Tuning a minibinder against an actinomycete polyketide cyclase family protein

The surface this binder covers is a patchwork of strands, loops and helices, where aromatic side chains lie beside glutamates and glutamines. It belongs to a polyketide cyclase / dehydrase and lipid transport protein from Actinomycetes, possibly a single domain of it. All structures and effects described here come from a structure prediction model, and real binding may differ.

Target sequence: MSVRTVLDGDVEVHYGQFYVESECDQPEMAACFVGQRNGLCGAASPGFLFCITGLHTGCVRLTVEVREEPPEPDERWEDVVEVSFRPSGAAGVVGWAGGWGHDLHLTERDYRVRYSAYAMDAGRERDTRGADEDEVDSYLLQFWPAPPAEDVVVRQTSDIAAYWHGVSWKPPPPPTPEERAERAHQALVEETLKRNARGA

Starting binder, 83 residues: GISLEQQKRIVDALLKKTGYEGVSPAPDSYYANKYHIIIREFMRLYPDGNYTDDDFVDFLKEKLEERGLEFPESAEDALYEIL

Structure prediction before any mutation:
Amino acid sequence: MSVRTVLDGDVEVHYGQFYVESECDQPEMAACFVGQRNGLCGAASPGFLFCITGLHTGCVRLTVEVREEPPEPDERWEDVVEVSFRPSGAAGVVGWAGGWGHDLHLTERDYRVRYSAYAMDAGRERDTRGADEDEVDSYLLQFWPAPPAEDVVVRQTSDIAAYWHGVSWKPPPPPTPEERAERAHQALVEETLKRNARGA
Amino acid sequence: GISLEQQKRIVDALLKKTGYEGVSPAPDSYYANKYHIIIREFMRLYPDGNYTDDDFVDFLKEKLEERGLEFPESAEDALYEIL
């Protein structure tokens, strides 16, 4: 019955991501998702959650709750996954590059986490959203004590969630020297044209 | 210190120069997350914010190189204009 709301408001995401961090090393993105069924909440690296949003950059609605028991299902959420999480020391929900953070005040124990998303496809299509604009996509993180279990895709409705669930996590290969040289050349040409236009 | 706005501008510039800007969602997110990791590591080394622009740029270059990512000279000039 007890529900503690840690956060309920707009948060700024960048590059479609935000995290739950604890006192552990920062994992690579691929390490968070390897061996999981779901592609929305990466929990494969202990003490860390990688959360995907539909919106690329800007404000999304985020609610974070800590509960004593599993929440009742809510059919309004379009995409829902569940993972296991055990914090190492203090844990918080954190934006890209540490731009914002909120302490979760979790105890160091095993939790089940439900990550729920609404309007991810609209968020993806919108791409960016400022704080003064209408809400597009929204997200809910819910933590409750439970023993570790495999992740599960509880509900899948959106196309962008299907995309993420289908990602095969290997790091992309580094660009070849030729690819890097071509990109650097093109970037230099573009910069020179911009400087010339400004100087004229 | 380096603000979130400055950090995002730096990363956008680097993603553009490396050709990963605006590619499909997974590669974009993947490379942007590498910068998150680097920036968080840097902040742990300087918890009271006592660092110079050179400290940050040198760290960024070192960590990108360790990950097999090139740091073009033209990107360095753009970083110092932002900083």
């Amino acid at each position: 019955m007890s529900v503690r709301t840690v956060l309920d408001g707009d948060v700024e995401v960048h590059y479609g991501q935000f995290y739950v961090e604890s006192e552990c090393d920062q994992p690579e993105m691929a390490a968070c998702f390897v061996g999981q069924r779901n592609g929305l909440c990466g929990a494969a690296s202990p003490g860390f959650l990688f959360c995907i949003t539909g919106l690329h950059t800007g404000c999304v609605r985020l609610t974070v709750e800590v509960r004593e028991e599993p929440p009742e299902p809510d059919e309004r959420w379009e995409d829902v996954v569940e993972v296991s999480f055990r914090p190492s020391g203090a844990a918080g929900v954190v934006g890209w590059a540490g731009g914002w953070g909120h302490d979760l005040h979790l105890t160091e124990r095993d939790y089940r986490v439900r990550y729920s998303a609404y309007a991810m496809d609209a968020g993806r299509e919108r791409d960016t959203r400022g704080a003064d604009e209408d809400e597009v996509d929204s997200y809910l993180l819910q933590f409750w004590p439970a023993p570790p279990a495999e992740d599960v895709v509880v509900r899948q409705t959106s196309d962008i969630a299907a995309y993420w669930h289908g990602v095969s996590w290997k790091p992309p290969p580094p660009p070849t020297p030729e690819e890097r040289a071509e990109r650097a050349h093109q970037a230099l040409v573009e910069e020179t044209l911009k400087r010339n236009a400004r100087g004229a | 210190g380096i603000s979130l706005e400055q950090q995002k501008r730096i990363v956008d510039a680097l993603l553009k120069k490396t050709g990963y800007e605006g590619v499909s969602p997974a590669p974009d997110s993947y490379y942007a997350n590498k910068y998150h990791i680097i920036i968080r590591e840097f902040m742990r080394l300087y918890p009271d914010g006592n660092y110079t622009d050179d400290d940050f740029v040198d760290f960024l270059k070192e960590k990108l190189e360790e990950r097999g990512l090139e740091f073009p000279e033209s990107a360095e000039d753009a970083l110092y204009e932002i900083l």

Each trial mutates the incumbent, the best design so far, and is compared with it.

Q: In trial 1, binder K8 rests against target H14, Y15 and T57, and binder K17, also in helix 1, against target A187. Do K8R and K17W, written here as K8->R and K17->W, improve complementarity at the interface?

A: Yes, predicted binding improves, and both mutations are kept. The arginine still touches target H14 and hydrogen-bonds through its backbone to target Y15, while the tryptophan finds no steady partner. The binder shifts and gains contacts with target P172 and P173, so the benefit may come from repositioning.

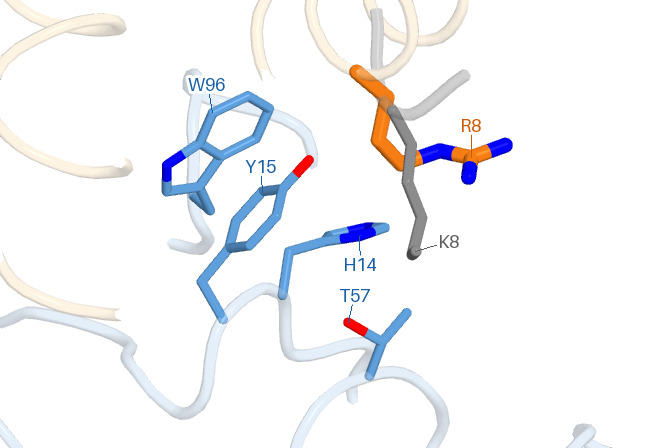
K8->R beside target H14, Y15, T57 and W96, with the old side chain gray, the new one orange and target residues blue. The close-ups each come from a single predicted structure, whose polar contacts are dashed; the text counts only contacts that most of the models share.

Q: Trial 2 makes W17->H, Y20->L, P25->Y and S29->L. Binder W17 has no steady contact, and its loop neighbor Y20 meets target P173 and P175. In helix 2, P25 lies against target R124, I160, Y163 and W164, and S29 hydrogen-bonds to target Y15 and Q17. Could these mutations give a tighter hold?

A: No, the predicted hold is far looser. Position 20 loses its contacts, the new tyrosine bonds to target R124 but leaves Y163, and binder L29 trades the bond to target Y15 for packing. Any of these may contribute.

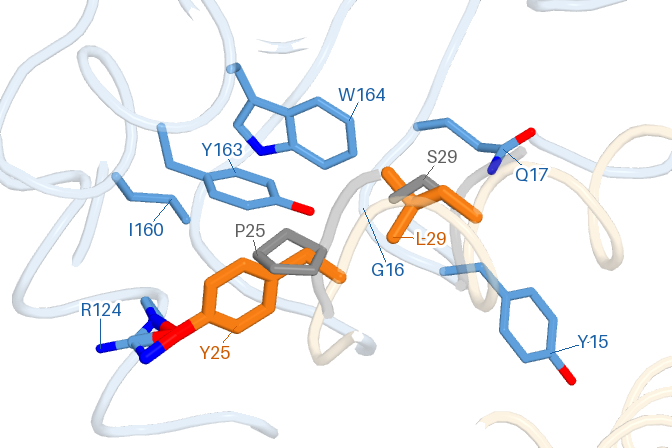
S29->L and P25->Y near target Y15, Q17, R124 and W164, with the old binder laid onto the new pose.

Q: In trial 3, binder V11 nestles against target Y15 and W96, while R40, in helix 2, forms a salt bridge with target E21 and a hydrogen bond with target Q26. Would a V11->F, R40->N variant bind better or worse than the incumbent?

A: Far worse, the model predicts. Phenylalanine keeps the same partners, but the short, neutral asparagine only grazes the target, and the pose shifts. The lost salt bridge is a plausible cause, although the bulkier ring may share the blame.

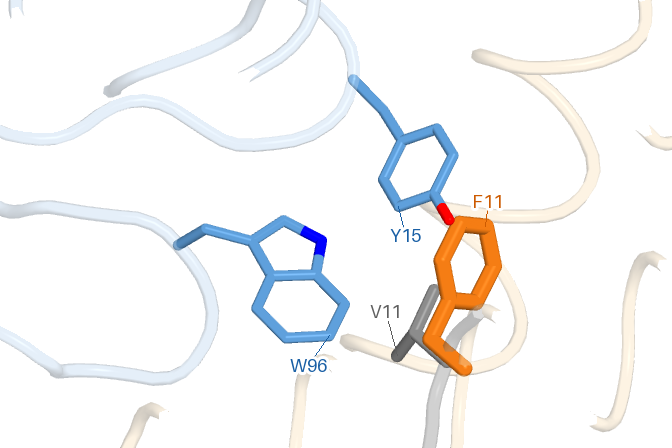
V11->F beside target Y15 and W96, with the old binder laid onto the new pose.

Q: In trial 4, binder Q7 touches target W96, and binder D28 hydrogen-bonds to target H56. Do Q7->W and D28->H make the surfaces more complementary?

A: Yes, computed binding improves, and both join the incumbent. Tryptophan stays on target W96, while histidine keeps the bond to target H56 and adds packing on Y15. Binder R8 gains hydrogen bonds to target H14, Y15 and T57. Together these apparently outweigh contacts lost elsewhere.

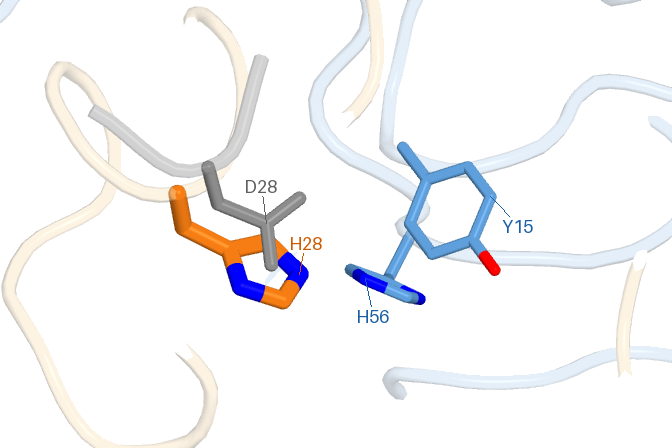
D28->H beside target Y15 and H56.

Q: Trial 5 makes T18->Y, Y20->E, N33->W and E70->L. Binder T18 bonds through its backbone to target R183, while binder Y20 and E70 only skim the surface. Binder N33 hydrogen-bonds to target Q17, Y19 and M29 and touches F50. Could this set tighten the hold?

A: No, the modelled hold stays similar, and the incumbent stands. Tryptophan spreads over a patch including target Y19, F48 and F50, and the new glutamate pairs with target R180. Binder R8 loses hydrogen bonds, so gains and losses may cancel.

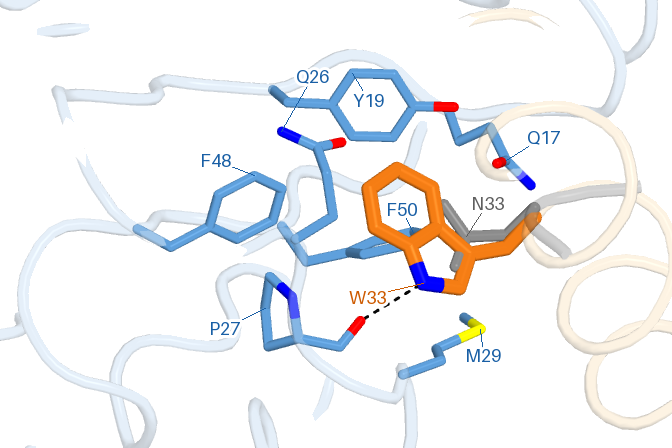
N33->W among target Q17, Y19, M29, F48 and F50.

Q: Trial 6 makes W7->Q, S29->A, Y30->E and H36->E. Binder W7 touches target W96, and binder S29 bonds to target Y15 and Q17. Binder Y30 bonds to target E28 and covers a patch including M29 and W169, while binder H36 meets target Y19, Q26, W96 and A97. Would this variant bind better or worse?

A: Better, by prediction, and it becomes the incumbent. In a shifted pose, binder E36 keeps the histidine's hydrogen bonds to target Q26 and the A97 backbone, and adds bonds to target Y19 and W96. Alanine and the other glutamate both rest on target M29. A carboxylate probably suits the donors around position 36, though no trial isolates it.

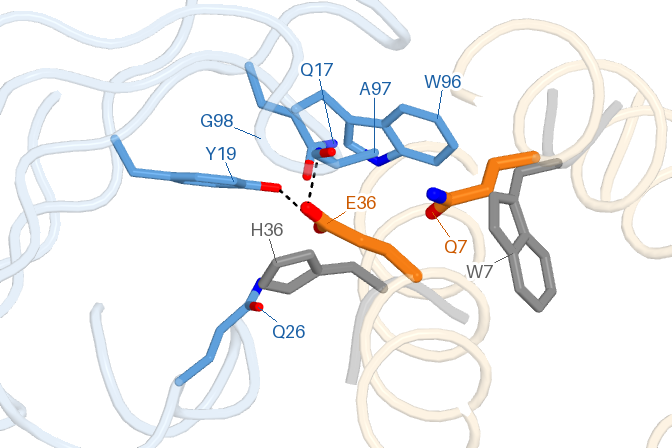
H36->E and W7->Q near target Y19, Q26, W96 and A97, with the old binder laid onto the new pose.

Q: In trial 7, binder loop residue S24 brushes target Y163, and binder I37 leans on target Q26 and E28. Do S24->N and I37->M improve the fit?

A: No, expected binding is essentially unchanged, and neither is kept. Asparagine settles on target Y163 and methionine adds target P27, perhaps offset by contacts lost at binder N33 and E36.

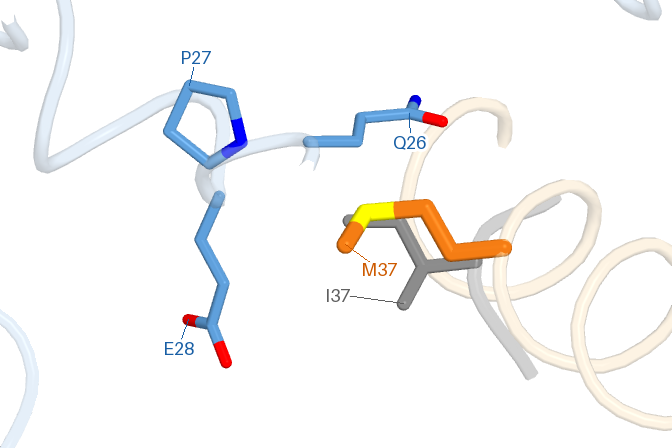
I37->M beside target Q26, P27 and E28.

Q: Trial 8 makes L4->Q, A26->I, L45->Y and E66->K. Binder L4 touches target W96, and binder A26 tucks against target Y163, W164, V167 and W169, with a backbone bond to Y163. Binder L45 grazes target E182 and Q186, and E66, in helix 3, sits near the like-charged target E179. Could the hold get tighter?

A: No, it is predicted to loosen, despite new hydrogen bonds and a salt bridge from lysine to target E178. Isoleucine loses the backbone bond to target Y163, perhaps because its branched side chain crowds the site, but the other mutations may matter too.

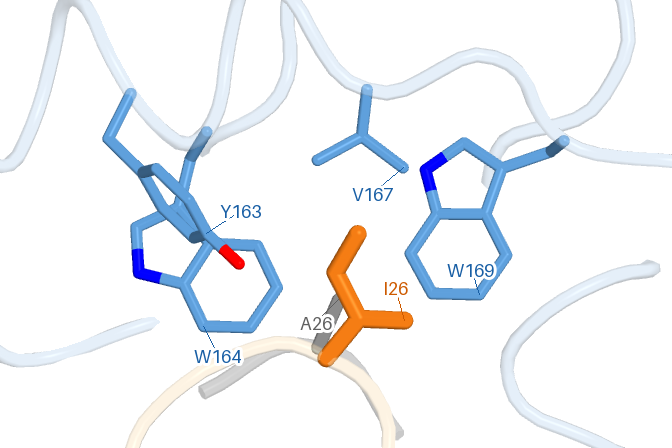
A26->I against target Y163, W164, V167 and W169.

Q: In trial 9, binder V11 lies on target Y15 and W96, and binder E66 near target E179. Would V11->F with E66->R bind better or worse than the incumbent?

A: Worse, in the model. Arginine pairs with target E182 and phenylalanine keeps the valine's partners, but binder E36 loses its bonds to target Y19 and W96. The larger ring may disturb that network.

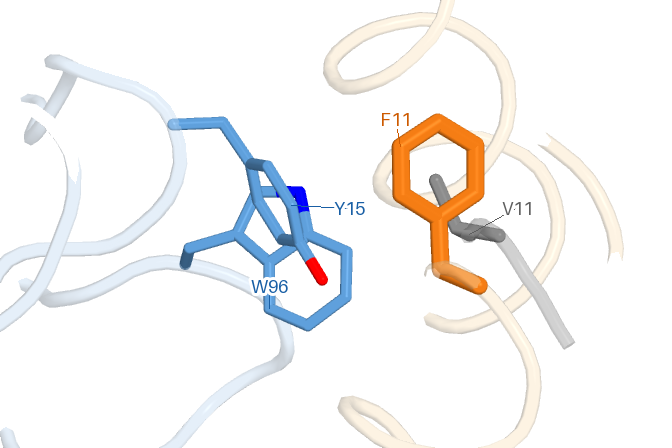
V11->F beside target Y15 and W96.

Q: Trial 10 makes L4->V, V11->L, E30->M and R44->Y. Binder L4 and V11 share target W96, with V11 also on target Y15. Binder E30 touches target M29 and W169, and binder R44 touches target Q186. Does complementarity improve?

A: No, predicted binding worsens. Positions 4 and 11 keep their partners, but methionine hardly reaches the target and tyrosine has no lasting contact. Binder E36 again loses its bonds to target Y19 and W96, which may add to the cost.

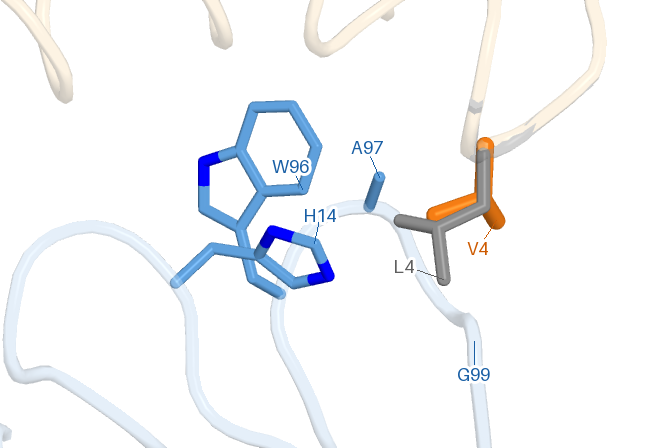
L4->V near target H14, W96, A97 and G99, with the old binder laid onto the new pose.

Q: In trial 11, binder E30 rests on target M29 and W169, and binder R40 engages target E21 and Q26. Could E30->Y and R40->N give a firmer hold?

A: No, the expected hold is far looser, and the model cannot place the binder reliably. Earlier incumbents carry tyrosine at position 30, so suspicion falls mainly on losing the arginine.

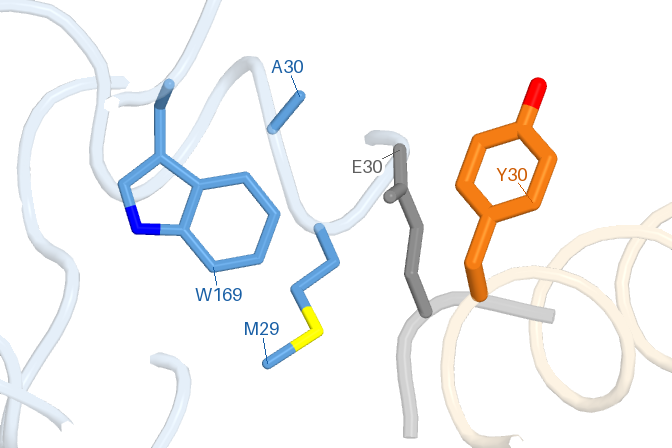
E30->Y near target M29, A30 and W169, with the variant laid onto the earlier design's pose.

Q: In trial 12, binder R8 contacts target H14, Y15 and W96, while binder A29 touches target M29 and bonds through its backbone to target Q17. Would R8->K with A29->M bind better or worse?

A: Neither; the prediction is about the same, so the incumbent stays. Lysine preserves the arginine's contacts, and methionine adds target Y15, G16, I52 and W164. The contacts do not explain why this extra packing brings no gain.

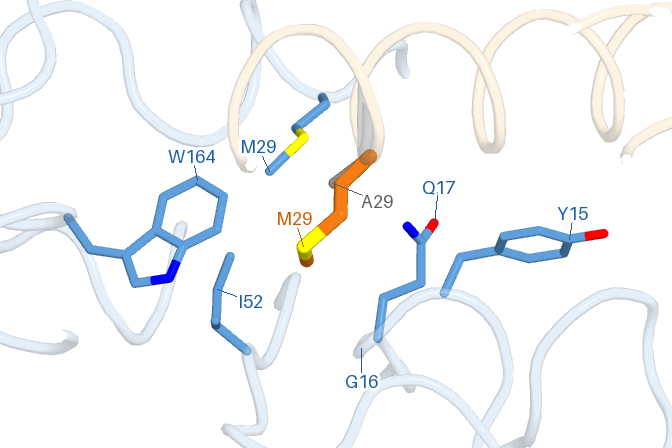
A29->M among target Y15, G16, Q17, M29, I52 and W164.

Q: Trial 13 makes V23->I, A29->P, R40->N and E66->A. Binder loop residue V23 has no steady partner, and binder A29 meets target Q17 and M29. Binder R40 engages target E21 and Q26, and binder E66 lies near target E179. Do these mutations improve the fit?

A: No, computed binding worsens greatly, leaving no trustworthy pose. Proline lacks a backbone NH and may disturb helix 2, but every variant with R40->N fares this badly, which again points to the lost salt bridge.

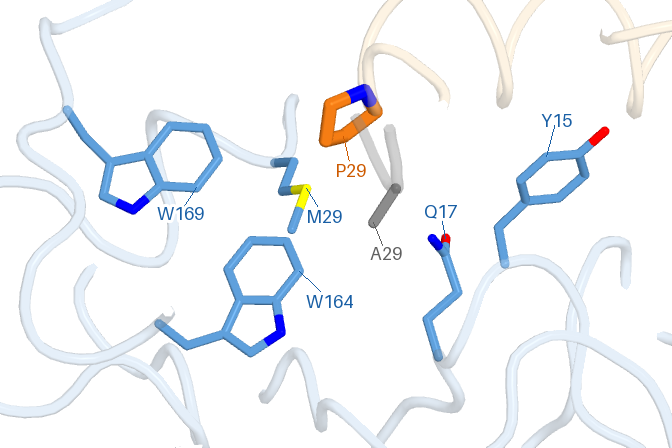
A29->P near target Y15, Q17, M29, W164 and W169.

Q: In trial 14, binder R8 meets target H14, Y15 and W96, and binder E66 neighbors target E179. Could R8->K and E66->A tighten the hold?

A: No, the predicted hold stays similar, and neither is kept. Lysine retains target H14 and Y15, and alanine removes the like-charge pairing, suggesting that this repulsion costs little.

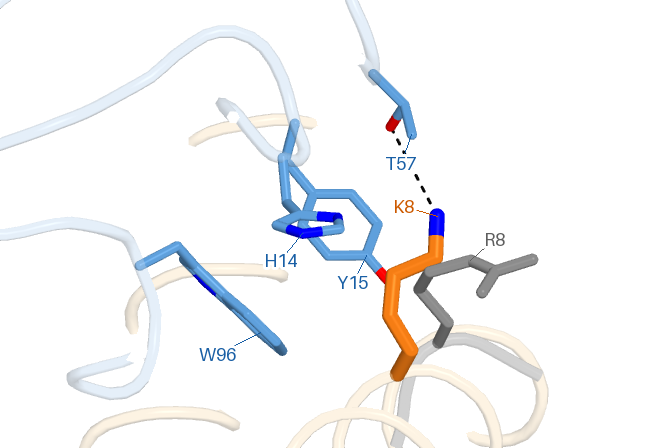
R8->K beside target H14, Y15, T57 and W96.

Q: In trial 15, binder A29 contacts target Q17 and M29, and binder L45 skims target E182 and Q186. Would A29->F with L45->H bind better or worse than the incumbent?

A: Neither; modelled binding is about the same. Phenylalanine reaches target Y15, G16, I52 and W164, and histidine hydrogen-bonds to target E182. Position 29 seems to accept bulk without rewarding it.

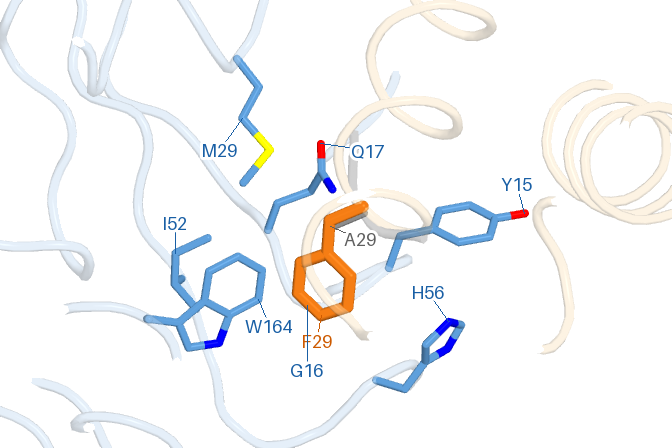
A29->F among target Y15, Q17, M29, I52, H56 and W164.

The best design is the one from trial 6, predicted to bind far better than the start. It carries K8->R, K17->W, D28->H, S29->A, Y30->E and H36->E.

Final sequence: GISLEQQRRIVDALLKWTGYEGVSPAPHAEYANKYEIIIREFMRLYPDGNYTDDDFVDFLKEKLEERGLEFPESAEDALYEIL

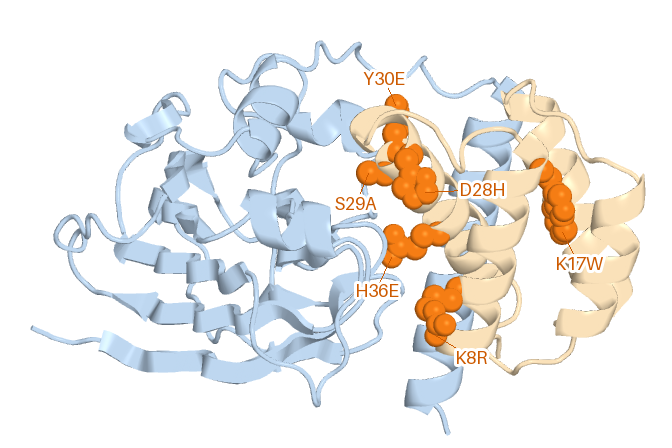
The final complex, with the target pale blue, the binder pale orange and side chains that differ from the start as orange spheres.

The predictions favor a polar core on binder helix 2: arginine at 40 facing target E21, and glutamate at 36 accepting hydrogen bonds from target Y19, Q26, W96 and A97. Histidine at 28 appears to suit target H56. Against the target's aromatic rings, they favor compact nonpolar side chains, namely binder V11, P25 and A26. Position 8 takes arginine or lysine, and position 29 takes alanine, methionine or phenylalanine.

They argue against asparagine at 40, larger residues at 11, and adding peripheral salt bridges at the expense of central hydrogen bonds. Because the mutations always come in groups, each preference remains an inference.